Single-residue edits to a minibinder against a Bacteroides family 4 glycosyltransferase

A protein surface that mixes nonpolar and charged side chains poses a double problem: a binder must cover the oily groups while leaving the charges either paired or in water. The site considered here, on a glycosyltransferase family 4 protein from Bacteroides, was of this kind, and the binder was a helical design of 64 residues. All structures and outcomes reflect a computational prediction of the interface, and none was measured in a laboratory.

Target sequence: MNIVIIANGYPTYREPQYGCFEKDQAIALQKEGHKVSILYVDGRFRKYYRRIGITHLQENNIDIYGLYLFPTVFSLKMSCKLHYWLRTRMLDSVFSYMLKKQEKPDIIYAHFLYNISYAVYLKEKYNIPLVGMEHWSILNQSELSSDIIYRGQIAYQGANKIIAVSNSLKEQICRHFKKDSIVIHNMINEEFFQSSIRKYTHRGKLKYISIGSLIHRKGYDILIKALSEVARYSLDWELRIVGGGPEEKNLQNLIKQLGLESNIKMIGQKNKQEIKSLLYDSDVFIFSSRAENFSVAVLEALSAGLPVVATTCGGIRECIHERNGILVPVEDISELAKSISDISKNIELYDKQSIADECKKFFSPSVITKEITDVFRDVVNEC

Starting binder sequence: MSKKQKELQEASAVHALAYQFNNPEEIIRDFEKYIKDYSEKEKKEAKELFKENAEALAEALRKR

Computed backbone of the complex, before any changes:
Amino acid sequence: MNIVIIANGYPTYREPQYGCFEKDQAIALQKEGHKVSILYVDGRFRKYYRRIGITHLQENNIDIYGLYLFPTVFSLKMSCKLHYWLRTRMLDSVFSYMLKKQEKPDIIYAHFLYNISYAVYLKEKYNIPLVGMEHWSILNQSELSSDIIYRGQIAYQGANKIIAVSNSLKEQICRHFKKDSIVIHNMINEEFFQSSIRKYTHRGKLKYISIGSLIHRKGYDILIKALSEVARYSLDWELRIVGGGPEEKNLQNLIKQLGLESNIKMIGQKNKQEIKSLLYDSDVFIFSSRAENFSVAVLEALSAGLPVVATTCGGIRECIHERNGILVPVEDISELAKSISDISKNIELYDKQSIADECKKFFSPSVITKEITDVFRDVVNEC
Amino acid sequence: MSKKQKELQEASAVHALAYQFNNPEEIIRDFEKYIKDYSEKEKKEAKELFKENAEALAEALRKR
Repeated sequence: MNIVIIANGYPTYREPQYGCFEKDQAIALQKEGHKVSILYVDGRFRKYYRRIGITHLQENNIDIYGLYLFPTVFSLKMSCKLHYWLRTRMLDSVFSYMLKKQEKPDIIYAHFLYNISYAVYLKEKYNIPLVGMEHWSILNQSELSSDIIYRGQIAYQGANKIIAVSNSLKEQICRHFKKDSIVIHNMINEEFFQSSIRKYTHRGKLKYISIGSLIHRKGYDILIKALSEVARYSLDWELRIVGGGPEEKNLQNLIKQLGLESNIKMIGQKNKQEIKSLLYDSDVFIFSSRAENFSVAVLEALSAGLPVVATTCGGIRECIHERNGILVPVEDISELAKSISDISKNIELYDKQSIADECKKFFSPSVITKEITDVFRDVVNEC
Repeated sequence: MSKKQKELQEASAVHALAYQFNNPEEIIRDFEKYIKDYSEKEKKEAKELFKENAEALAEALRKR
């Protein structure tokens, strides 16, 4: 099938995380024998030079077409309708450029509410079916801005089908927009799995790990405070926090205030191979987020066979159960501390191989891409 | 500057930008729809502003 993916962007050496979800799905679809192209329009301000105009590159037998526009400052003063109009025409300019280079796609697969709304213009102009993939955490808010409402009405009424990354997000889409959607969970990158996982060996400190951007939403302040409570009963553990972000200094100060510098290490941002190595060197994954749709980091931990202590936000309860972890209320420092202690005391009861095997069964690239392409085939056959 | 004048400035600049990257006749048609309820004098002034913005943008892009 010839698939065009509308994405927020494409990873670069300067921004290796931006657009990585869309890239990972593109590679998985290409490996299943599909022709895959990625298109994006990037209007974000950058502190470094970016060439204005359309770029084309090829990577992993995937064609990537991007357009950089510097007028992001002007869009702050622009009406919602005029900005929508501009974005559709900029996307169309990239799409038209692609059509001069390759055959018309069979399907448009657009990621996130805004891109889905812009892709409706392409669907109408070129008569190509559109599937939207929604995974934006903003939809968890009780009230949405008028801009999001405007674009969401276009997106969810205009697309042939909408895929939601979790049952929790499906409920939010229905609540805000009265639109049904199909649940297909996030996939894990296949390189995170190993053929065998070493059993827990009791000696030395327990190694906790958490992965995510250092922002308020990720709740590292809650985690650090919970570990201060754990520290009253045991110091035979260490935590590594993987990630970067604006909260780093505040979190370092909190660690110091609580006297936990020897137990809690903030080790910065890591690439996929480094994250894999750290997960396989760890005993428990801890997820303290205030809000999330369906965390890829939690899936990465499960793929490594780690039991998980996680807050009950978004779709996390859809992958955590008694055999692979413990769910705790959001913002509950005492329950988080108790759950960390409980999972640590009972670490031998968690079967690492069974945890990893189940993760592979439900969230591997081949499983998830089949679910996605079944939706594509249904939409294409109905047109 | 009045609200109408500010909106015309924004619309003219936005259409002139799209003009550089799309089929010119489509963008001109879209701009004419935007101003369809203007007086004939106002339409003439708006089209001149659009043309000026399009030419300025084309010149700036050639220098890059």

Each round edited the incumbent, meaning the best design so far. The starting design could not be placed reliably on the target, so none of its residues had assignable contacts.

Round 1. The edit under evaluation was I27E, which replaced a branched hydrocarbon in binder helix 2 with a carboxylate. The result was predicted to be a looser binder than the incumbent and was dropped. Its placement also remained uncertain, but the loss of a nonpolar packing group was a plausible cause.

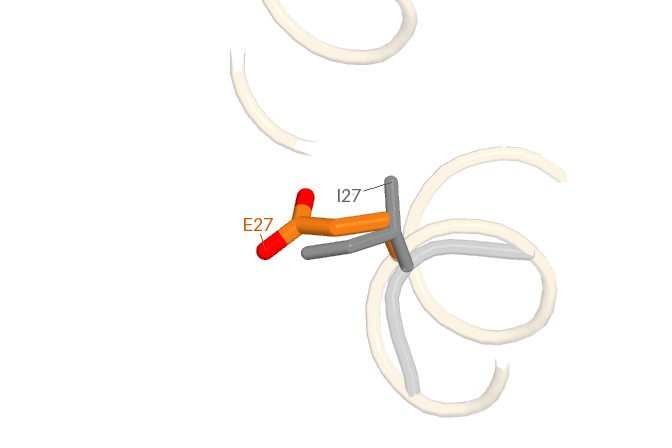
The I27E site, with the old binder laid onto the new pose, the old side chain gray and the new one orange; target residues, blue in other close-ups, are too distant to be drawn. Throughout, dashed lines are the polar contacts of just the one model drawn; only those that persist from model to model count as bonds in the text.

Round 2. V14P put proline in place of a valine within binder helix 1. This form was predicted to grip the target less tightly, and valine stayed. No dependable pose emerged, although proline lacks the amide hydrogen needed for helical hydrogen bonding and may have distorted the helix.

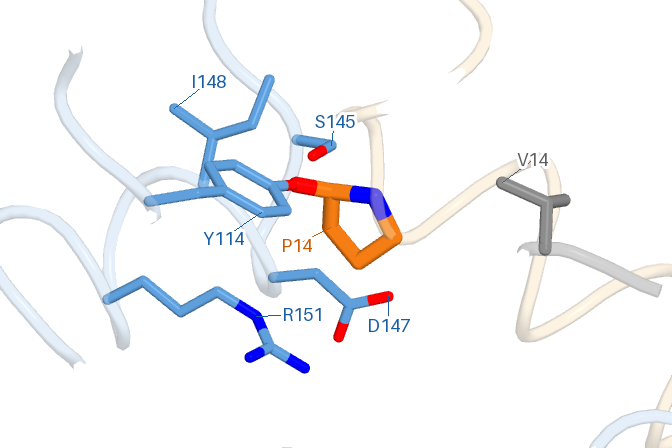
V14P with target Y114, S145, D147, I148 and R151, the old binder laid onto the new pose.

Round 3. D30M exchanged a short acidic side chain in binder helix 2 for a flexible, nonpolar one. With this edit, the modelled association seemed to deteriorate, so aspartate was retained. Contacts again could not be assigned; the position may have needed polar interactions that methionine could not supply.

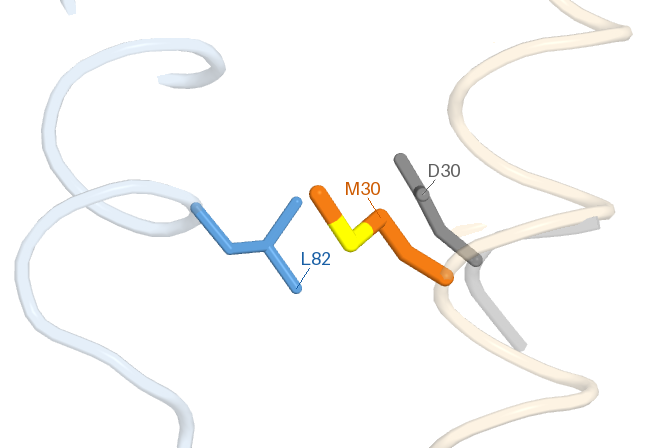
D30M with target L82, the old binder laid onto the new pose.

Round 4. F21K replaced the aromatic ring at the end of binder helix 1 with a positively charged chain. Taken alone, the variant was expected to bind less tightly than the incumbent and was set aside. Its pose was unresolved, but lysine would presumably be harder to bury than phenylalanine.

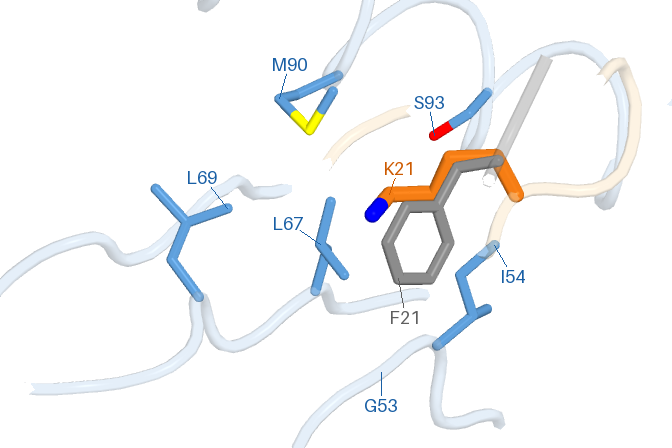
F21K with target G53, I54, L67, L69, M90 and S93.

Round 5. A18L enlarged a methyl side chain in binder helix 1. In its presence, predicted binding appeared diminished, and alanine was kept. Leucine suits helices well, so crowding seemed likelier than a damaged backbone, though no reliable pose was available to confirm it.

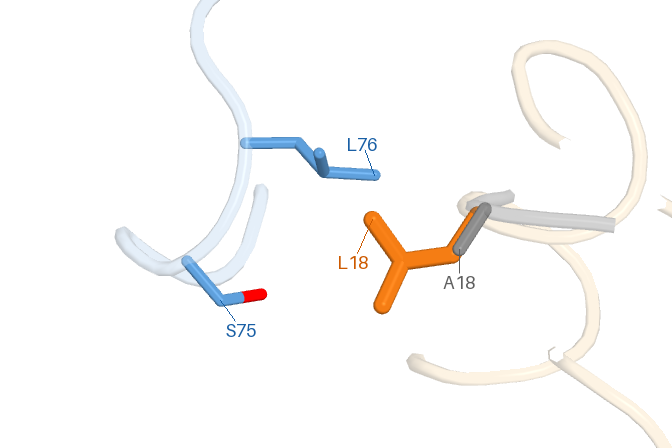
A18L with target S75 and L76, the old binder laid onto the new pose.

Round 6. Next evaluated was A11L, the same substitution two turns earlier in the helix. The resulting binder was computed to be looser than the incumbent and was discarded. It had no settled position on the target, leaving a shortage of room as only a tentative explanation.

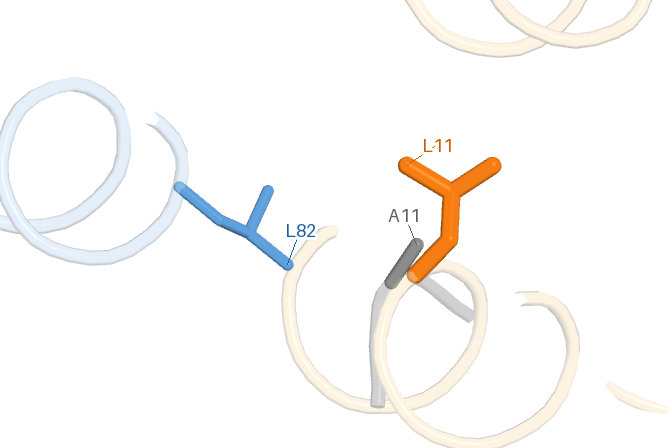
A11L with target L82.

Round 7. N22W replaced a small amide with a bulky indole in the loop after binder helix 1. The N22W form gripped the target less tightly in the prediction and was not kept. Its contacts were undetermined, but a large ring may have been difficult to accommodate at this turn.

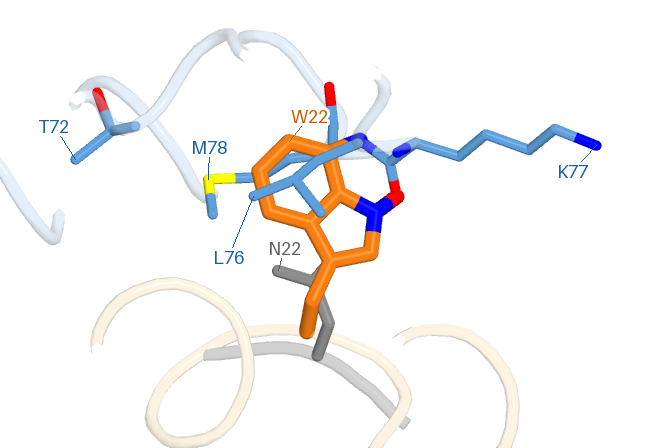
N22W with target T72, L76, K77 and M78, the old binder laid onto the new pose.

Round 8. A18V gave binder position 18 a β-branched side chain smaller than leucine. With valine, the computed association seemed to weaken, and alanine again remained. Although the pose was still uncertain, the two losses at this position suggested that it tolerated little added bulk.

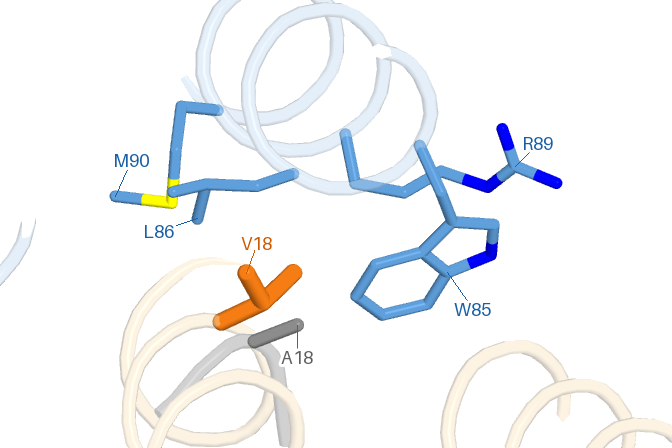
A18V with target W85, L86, R89 and M90.

Round 9. N22G removed the side chain from binder loop position 22. On its own, the variant was predicted to bind about as tightly as the incumbent, which stayed in place. No trustworthy pose resulted. Together with N22W, this implied that losing the amide mattered less in this background than adding a large ring.

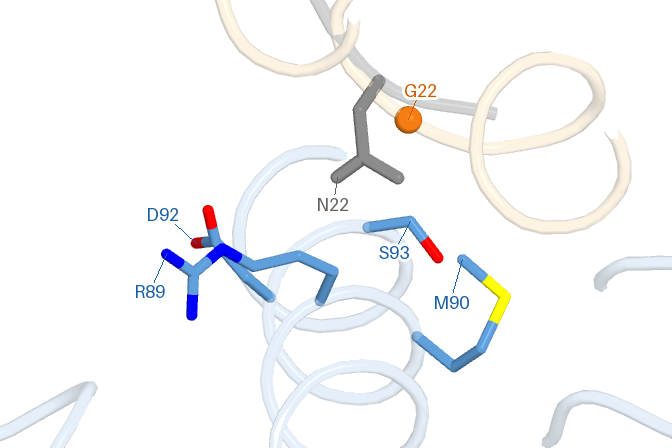
N22G with target R89, M90, D92 and S93.

Round 10. R64Q changed the binder's C-terminal arginine, which had no assignable partner, to a neutral amide. In its presence, predicted binding appeared greatly enhanced, and the variant became the incumbent. The binder now took a well-defined pose, in which Q64 lay against target I52 and hydrogen-bonded to its backbone. Because target R51 adjoined that spot, removing a positive charge may have relieved repulsion while preserving the ability to form hydrogen bonds.

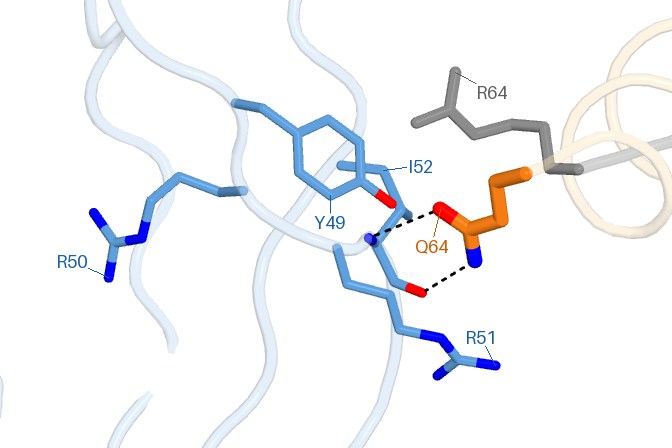
R64Q with target Y49, R50, R51 and I52.

Round 11. L17K was evaluated on the R64Q background, where L17 of binder helix 1 rested against target F70, V73 and L86. The result was predicted to be a far looser binder, and leucine was retained. The variant could no longer be placed with confidence, probably because it brought a charge into a nonpolar patch with nothing to compensate for lost hydration.

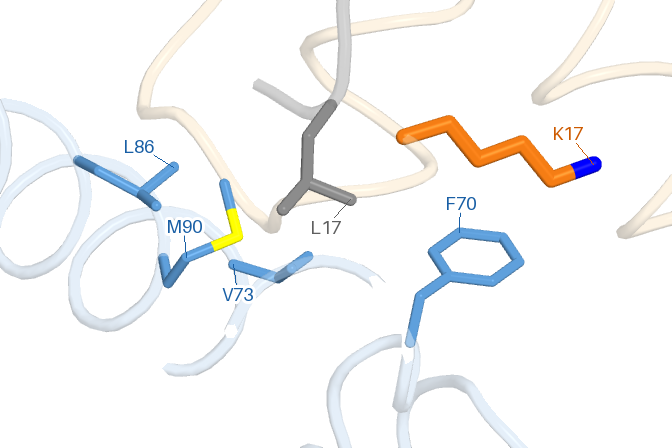
L17K with target F70, V73, L86 and M90, the variant laid onto the earlier design's pose.

Round 12. A13F added a phenyl ring to an alanine in binder helix 1 that contacted target L76. This form was predicted to grip the target more tightly and was carried forward. F13 itself only grazed target V73. Elsewhere, binder E10 shifted from target K77 to M78, binder D30 gained a hydrogen bond to target W85, and binder A60 lost contact with target F70. The ring's own contact hardly explained the gain, which may have come from a resettling of the interface.

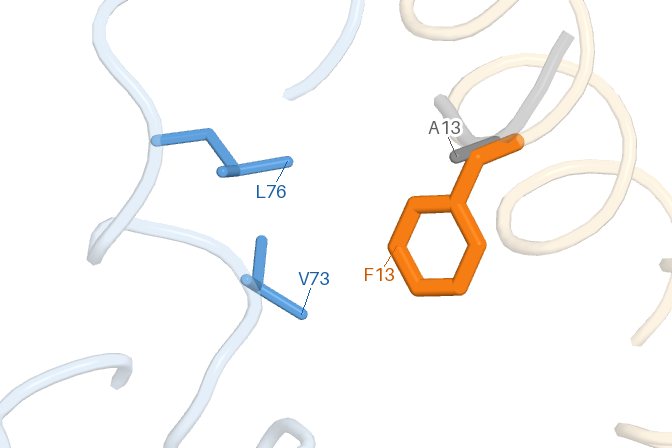
A13F with target V73 and L76.

Round 13. E10M replaced the glutamate in binder helix 1 that now lay against target M78. With this edit, the modelled association seemed to improve, giving a new incumbent. M10 nestled among target L76, M78 and L82. Binder E7 also gained hydrogen bonds to target S79, including its backbone, and binder A11 met target L82, while binder N22 lost its packing against target R89. A flexible, uncharged thioether probably suited this hydrophobic cluster better than a carboxylate did.

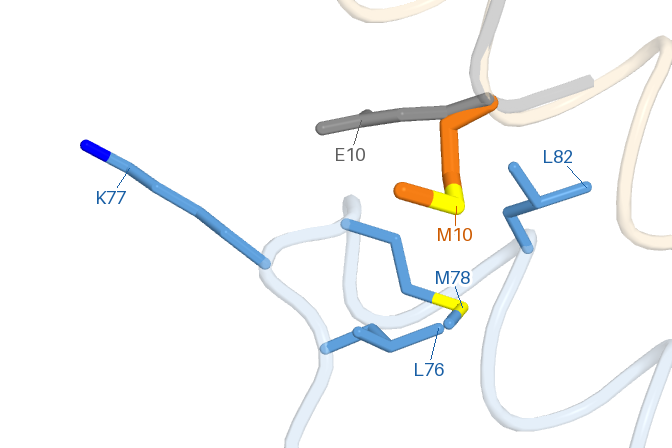
E10M with target L76, K77, M78 and L82.

Round 14. E26D shortened a glutamate in binder helix 2 that formed a salt bridge with target K125 and sat near the like-charged target D92. Taken alone, the edit was expected to leave binding about as tight as before, and the incumbent was kept. D26 made no consistent contact with the target, so the loss of an attraction may have been offset by the loss of a repulsion.

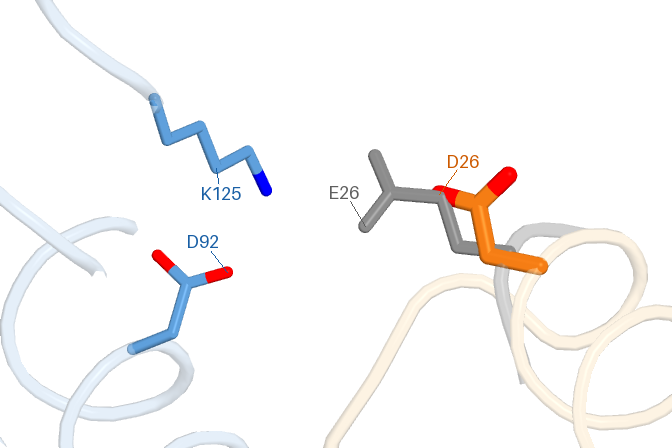
E26D with target D92 and K125.

The best design overall carried E10M/A13F/R64Q. It had a confidently modelled interface and was predicted to bind far better than the starting design.

Final binder sequence: MSKKQKELQMASFVHALAYQFNNPEEIIRDFEKYIKDYSEKEKKEAKELFKENAEALAEALRKQ

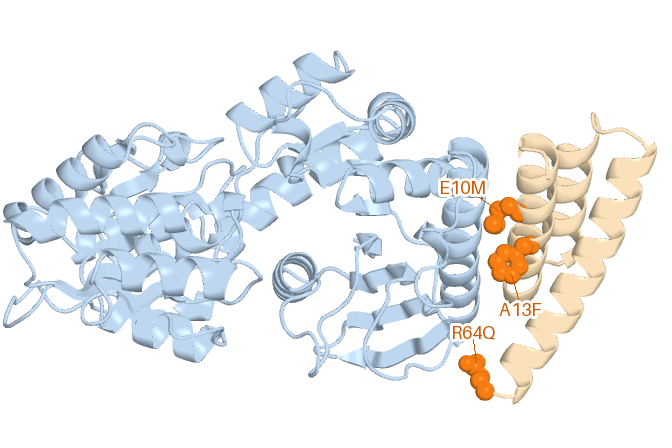
The whole final complex, with the target pale blue, the binder pale orange and the side chains changed by E10M/A13F/R64Q shown as orange spheres.

For this target, the predictions favored a largely nonpolar face on binder helix 1. In the final model, binder M10 covered target L76, M78 and L82; binder F13 touched target L76; and binder V14 met target M78, L82, W85 and L86. Further along, binder L17 lay on target F70, and binder F21 on target L67, L69 and M90. Alanine was preferred to the larger residues tried at binder positions 11 and 18, which faced target L82 and W85, respectively. Helix 2 added the hydrophobic I27 against target W85.

Around this core, the favored design placed polar groups beside specific partners: binder D30 with target W85 and R89, binder E7 with target S79, and a neutral amide at binder position 64 with target R51 and I52. The salt bridge from binder E26 appeared dispensable. The predictions disfavored lysine at binder position 17 and arginine at 64 most strongly, and also glutamate at 10. On the less direct evidence of variants without a reliable pose, they argued against proline at 14, lysine at 21, tryptophan at 22, glutamate at 27 and methionine at 30.